Mutating an antibody against the HypC/HupF chaperone

The target is HypC/HupF, a small bacterial chaperone that helps assemble hydrogenases.

Target sequence: MCLAVPGKIIKIKDETKIAEVDFGSVVRKASLRLLPDAKVGDWVLVHAGFAIQVLHEQDAMETLKLLEELAQCEPE

Starting antibody Fv: VH: QVQLVQSGAEVKKPGSSVKVSCKASGYTFTDHDMNWVRQAPGQGLEWMGEIDLENDITYYNEKFKAKATITADKSTSTAYMELSSLRSEDTAVYYCARSMEETFSTMAYWGQGTTVTVSS VL: DIQMTQSPSSLSASVGDRVTITCRASQDVGKSVNWYQQKPGKAPKLLIYYTTTLQSGVPSRFSGSGSGTDFTFTISSLQPEDIATYFCQQTYKDPYTFGGGTKVEIK

The site spans several strands and their adjoining loops, where hydrophobic Ile10, Ile18 and Val27 lie among charged Lys11, Lys13, Glu20, Asp22, Arg28 and Lys29. Antibody residues are always marked heavy or light, and unmarked residues belong to the target. Numbering runs sequentially along each chain. All structures and outcomes here are computed predictions, with no binding measured.

Each mutant is built from and compared with the incumbent, the best design so far.

1. Should heavy Phe104Ile and light Thr53Arg go into the affinity-maturation round? Heavy Phe104, in CDR-H3, lies against Lys11, Lys13, Ile18, Glu20 and Lys29, and its backbone hydrogen-bonds to Glu20. Light Thr53, in CDR-L2, grazes Ser25. Result: No; they are predicted to undermine binding. The pose shifts, leaving the isoleucine against Glu20, Val27, Arg28 and Lys29 without the backbone bond, while the arginine skims Gly24. The aromatic ring probably helps anchor the original pose.

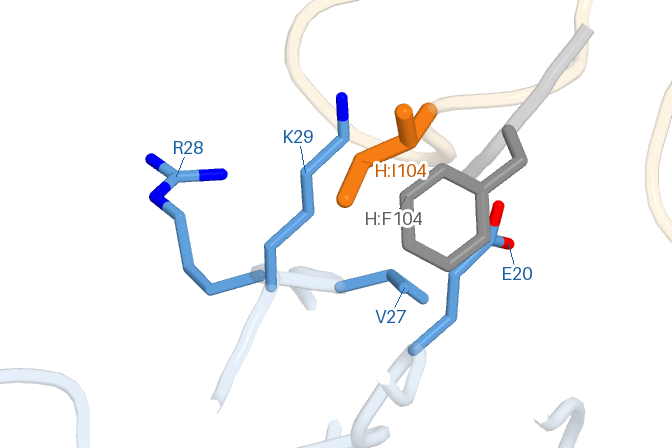
Heavy Phe104Ile, with the old binder laid onto the new pose, shows the old side chain in gray, the new in orange, and target Glu20, Val27, Arg28 and Lys29 in blue. Throughout, dashed lines are the polar contacts of just the one model drawn; the description keeps to bonds found in a majority of the models.

2. Imagine changing the incumbent only by light Tyr92Ala, in CDR-L3, where the tyrosine brushes Ile10 and Lys11. How would predicted affinity compare? Result: Higher, and this mutant becomes the incumbent. Heavy Ser105 gains hydrogen bonds to Glu20 and heavy Asp33 a salt bridge to Lys13, although light Thr91 and light Tyr96 lose their bonds to Lys11. The alanine itself only grazes Lys11, so removing bulk may let other loops settle better.

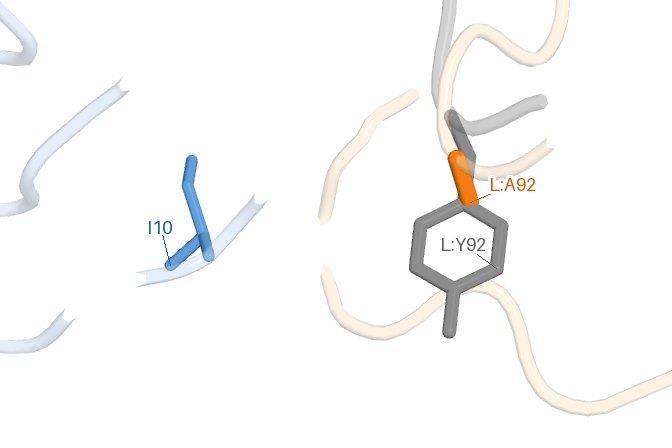
Light Tyr92Ala is shown with target Ile10.

3. Would light Gly30Ile with light Tyr50Phe improve our hit? The CDR-L1 glycine has no steady contact; the CDR-L2 tyrosine rests on Ile10, Asp22 and Val27 and hydrogen-bonds to Asp22. Result: Yes, a predicted improvement, and both are kept. The isoleucine reaches Ile10, and the phenylalanine covers Ile10, Glu20 and Val27. Light Lys31 now forms a salt bridge with Asp22 and bonds to the Gly24 backbone. The pair likely buries the hydrophobic patch better while freeing Asp22 for a charged partner.

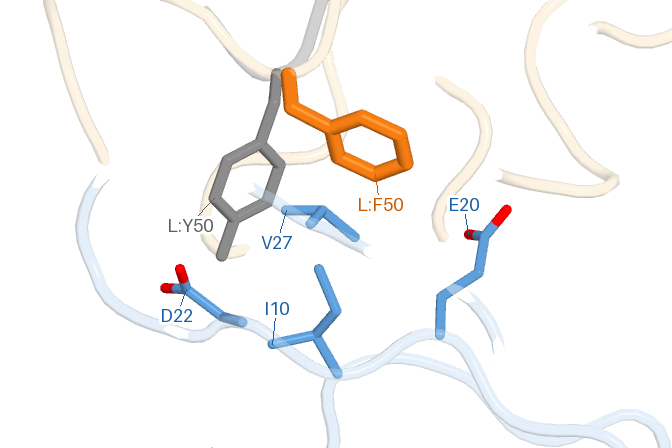
Light Tyr50Phe is shown with target Ile10, Glu20, Asp22 and Val27.

4. Should heavy Ser105Tyr and light Asp94Gln go forward? The CDR-H3 serine hydrogen-bonds to Glu20 through backbone and side chain, and the CDR-L3 aspartate forms a salt bridge with Lys11. Result: No; they are predicted to undermine binding severely. No reliable pose emerges, so new contacts cannot be assigned. Crowding near Glu20, loss of the charge pair, or both could be responsible.

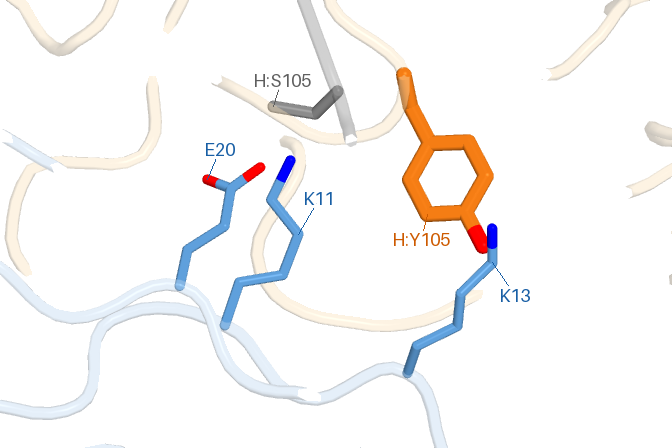
Heavy Ser105Tyr is shown with target Lys11, Lys13 and Glu20.

5. How would predicted affinity compare with light Ser32Pro and light Phe50Arg in place? The CDR-L1 serine just reaches Ile10, while the phenylalanine covers Ile10, Glu20 and Val27. Result: Much lower than the incumbent's. Proline still only grazes Ile10, arginine keeps just Val27, and heavy Asp33 switches from Lys13 to Lys29. A charged group probably suits this hydrophobic patch poorly, and proline may strain its loop.

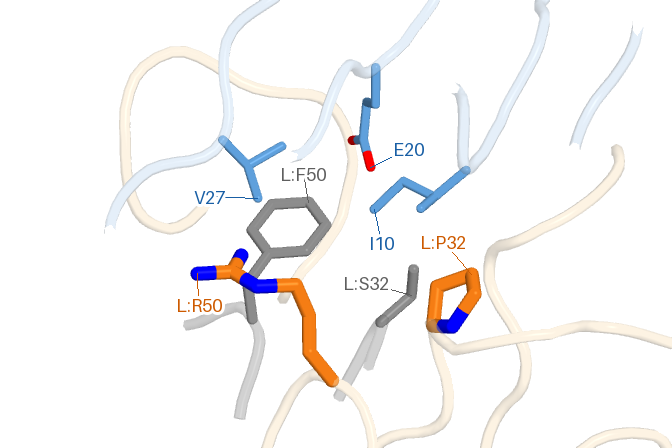
Light Phe50Arg and light Ser32Pro are shown with target Ile10, Glu20 and Val27.

6. Would swapping in heavy Ser105Asp and light Tyr96Ala improve our hit? The serine bonds to Glu20, and the CDR-L3 tyrosine lightly touches Lys11. Result: No, a predicted setback. The aspartate pairs with Lys11 instead of Glu20, the alanine has no steady contact, and heavy Glu102 loses its backbone bond with Lys29. Repulsion from Glu20 may unsettle CDR-H3.

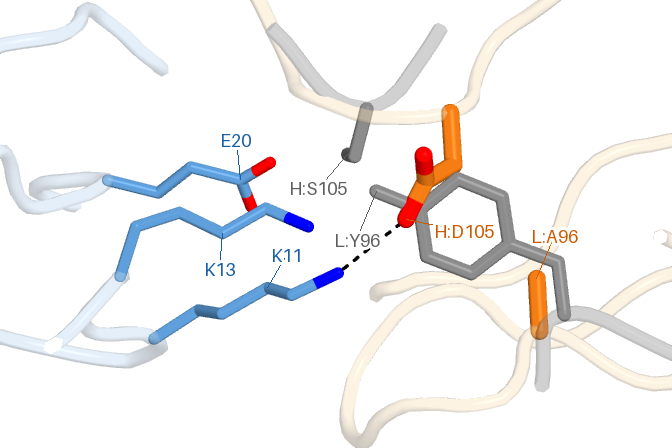
Heavy Ser105Asp and light Tyr96Ala are shown with target Lys11, Lys13 and Glu20.

7. Should heavy Asp33Phe and light Ser32Asn join the maturation round? The CDR-H1 aspartate forms a salt bridge with Lys13, and the serine grazes Ile10. Result: Yes; they are predicted to boost binding, and this mutant becomes the incumbent. The asparagine lies against Ile10 and hydrogen-bonds to its backbone. The phenylalanine hardly meets Lys13, which now pairs with light Asp94, and light Lys31 loses its Gly24 bond. The new backbone bond plausibly helps, though neither mutation is tested alone.

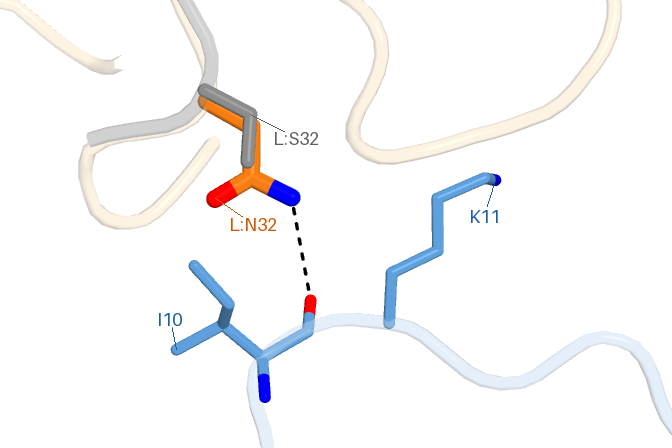
Light Ser32Asn is shown with target Ile10 and Lys11.

8. Imagine a version differing only by light Thr91Ser, at a CDR-L3 position whose backbone bonds to Lys11. How would predicted affinity compare? Result: Roughly unchanged, so the incumbent stays. The bond persists, and heavy Ser105 gains contact with Lys11. Because the bond comes from the main chain, threonine's methyl group probably matters little.

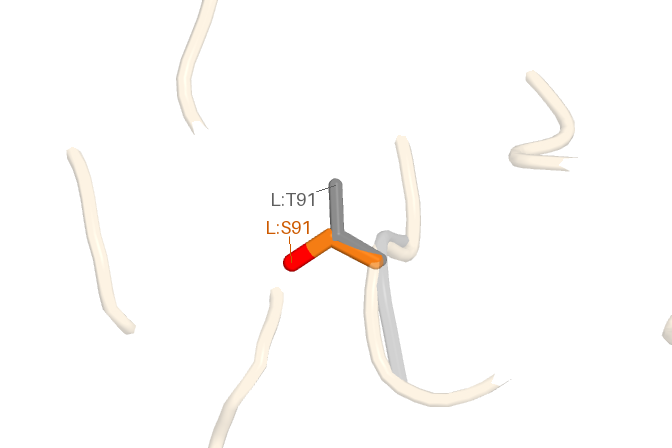
Light Thr91Ser is shown with no target residue close enough to draw.

9. Would heavy Ser105Met, replacing the serine that bonds to Glu20, improve our hit? Result: No, a large predicted setback. Methionine touches Ile10, Lys11 and Glu20 but loses the serine's hydrogen bonds, and heavy Glu101 and heavy Glu102 lose their backbone bonds to Lys29. The longer side chain seems to disturb the fit of CDR-H3, a cost the added packing does not repay.

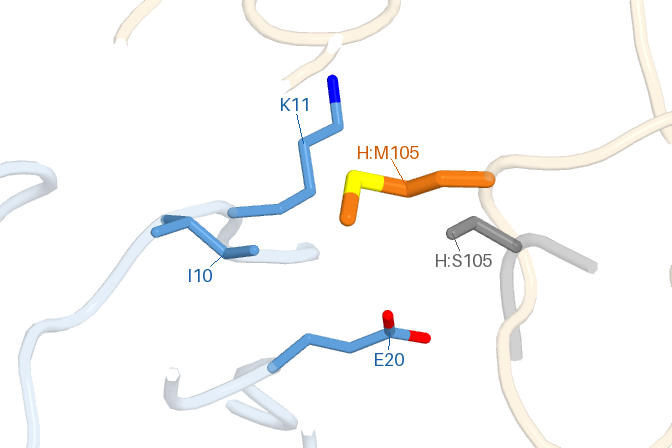
Heavy Ser105Met is shown with target Ile10, Lys11 and Glu20.

10. Should light Ile30Gly and light Phe50Tyr, restoring the starting residues, go forward? Both current residues touch Ile10, and the phenylalanine also meets Glu20 and Val27. Result: No; they are expected to weaken binding. Glycine loses Ile10, and tyrosine bonds to Asp22 again. Light Lys31 loses its salt bridge and light Asn32 its bond to the Ile10 backbone. The hydroxyl may compete with light Lys31 for Asp22.

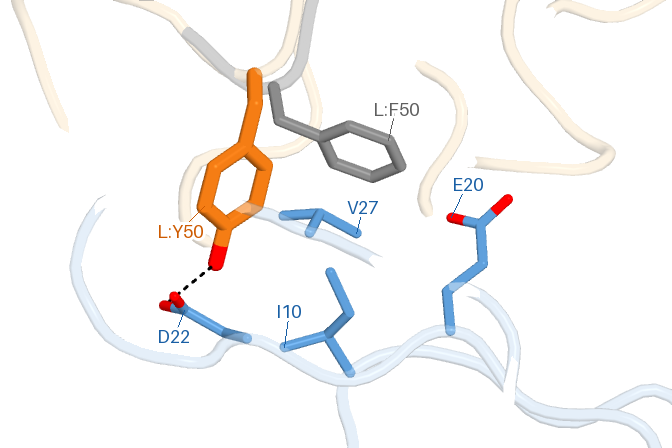
Light Phe50Tyr is shown with target Ile10, Glu20, Asp22 and Val27.

11. How would predicted affinity compare after light Asn32His and light Phe50Tyr? The asparagine bonds to the Ile10 backbone, and the phenylalanine covers Ile10, Glu20 and Val27. Result: Much lower. Histidine keeps the backbone bond and adds contact with Lys11, while tyrosine bonds to Asp22. However, light Ile30 loses Ile10 and light Lys31 loses Asp22, suggesting that the larger residues displace useful neighbors.

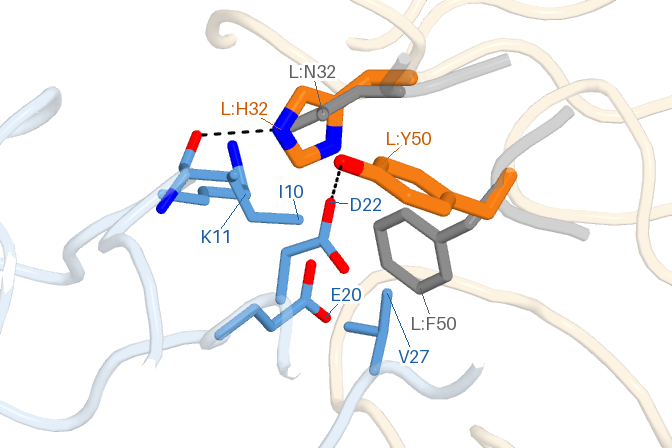
Light Phe50Tyr and light Asn32His are shown with target Ile10, Lys11, Glu20, Asp22 and Val27.

12. Would light Phe50Asn, replacing the ring over Ile10, Glu20 and Val27, improve our hit? Result: No, a computed setback. Asparagine reaches only Val27, and light Lys31 sits less snugly against Asp22. A small polar side chain probably leaves the hydrophobic patch poorly covered.

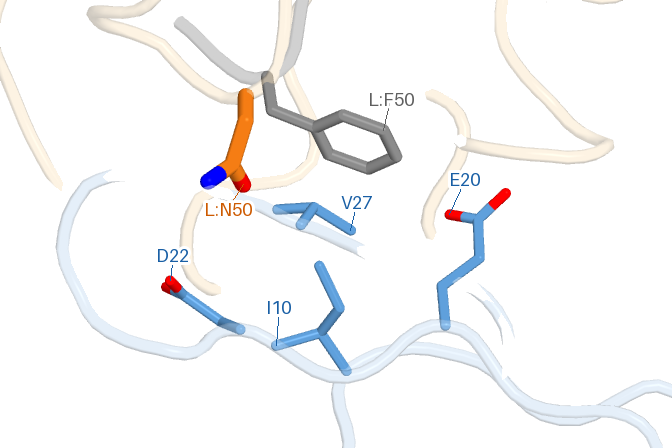
Light Phe50Asn is shown with target Ile10, Glu20, Asp22 and Val27.

13. Should heavy Tyr59Leu and light Asn32Thr enter the maturation round? The CDR-H2 tyrosine rests against Lys13 and Glu15; the asparagine touches Ile10 and bonds to its backbone. Result: No; they are predicted to undermine binding. Leucine only grazes Lys13, threonine only grazes Ile10, and light Lys31 loses its salt bridge. Both replacements may lack the reach of the residues they replace.

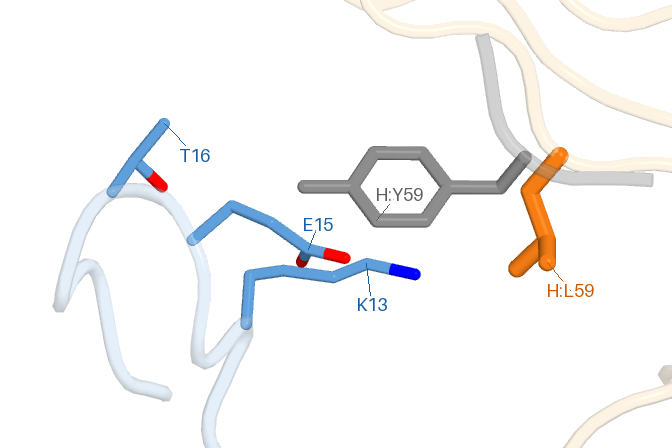
Heavy Tyr59Leu is shown with target Lys13, Glu15 and Thr16.

14. Imagine light Asn32Val with light Phe50Met, replacing the amide bonded to Ile10 and the ring over Ile10, Glu20 and Val27. How would predicted affinity compare? Result: Lower than the incumbent's. Valine touches Ile10, but its side chain cannot hydrogen-bond. Methionine keeps only Val27, and heavy Phe104 loses Lys29. Hydrophobic character alone appears insufficient here.

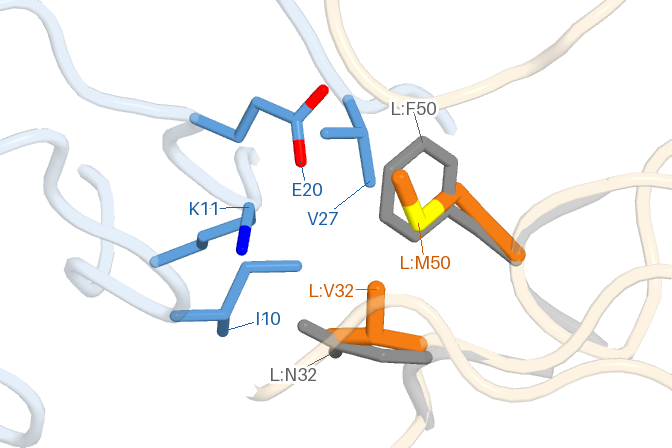
Light Phe50Met and light Asn32Val are shown with target Ile10, Lys11, Glu20 and Val27.

15. Would heavy Tyr59Phe with light Ile30Leu improve our hit? The tyrosine lies against Lys13 and Glu15, and the isoleucine against Ile10. Result: No, a large predicted setback. Both replacements keep the same partners, and heavy Ser105 gains contact with Lys11. The contacts do not explain the drop.

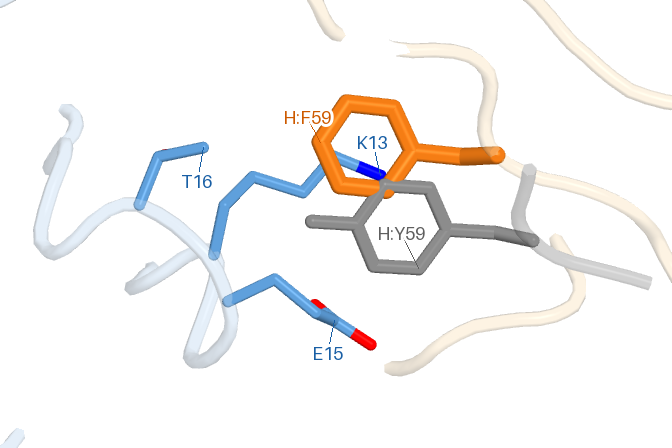
Heavy Tyr59Phe is shown with target Lys13, Glu15 and Thr16.

The best design is mutant 7, which carries heavy Asp33Phe with light Gly30Ile, light Ser32Asn, light Tyr50Phe and light Tyr92Ala. It is predicted to be far better than the start, with a confidently modelled interface.

Final sequence: VH: QVQLVQSGAEVKKPGSSVKVSCKASGYTFTDHFMNWVRQAPGQGLEWMGEIDLENDITYYNEKFKAKATITADKSTSTAYMELSSLRSEDTAVYYCARSMEETFSTMAYWGQGTTVTVSS VL: DIQMTQSPSSLSASVGDRVTITCRASQDVIKNVNWYQQKPGKAPKLLIYFTTTLQSGVPSRFSGSGSGTDFTFTISSLQPEDIATYFCQQTAKDPYTFGGGTKVEIK

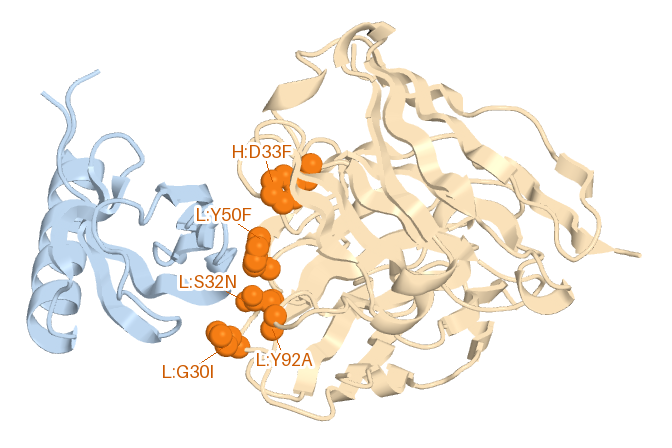
The whole final complex shows the target in pale blue, the binder in pale orange, and side chains that differ from the start as orange spheres.

What does this target want from a binder? The predictions favor a CDR-H3 held against the strands by hydrogen bonds, from the backbones of heavy Glu101 and heavy Glu102 to Lys29, and from heavy Phe104 and heavy Ser105 to Glu20. They favor a broadly packed aromatic ring at heavy 104 and a small, neutral hydrogen-bond donor at heavy 105.

Around Ile10 and Val27, they favor branched, hydrophobic light Ile30 and aromatic light Phe50, with the amide of light Asn32 reaching the Ile10 backbone. Complementary charges complete the modelled interface: light Lys31 with Asp22, light Asp94 with Lys11 and Lys13, and heavy Glu50 with Lys13. Alanine is preferred to tyrosine at light 92, while light 91 accepts threonine or serine.

The predictions argue against bulk or negative charge at heavy 105, against losing the ring or adding a hydroxyl at light 50, and against replacing heavy Tyr59, heavy Phe104, light Ile30 or light Asn32. Among these warnings, only heavy Ser105Met and light Phe50Asn are tested alone; the rest are inferred from paired mutations.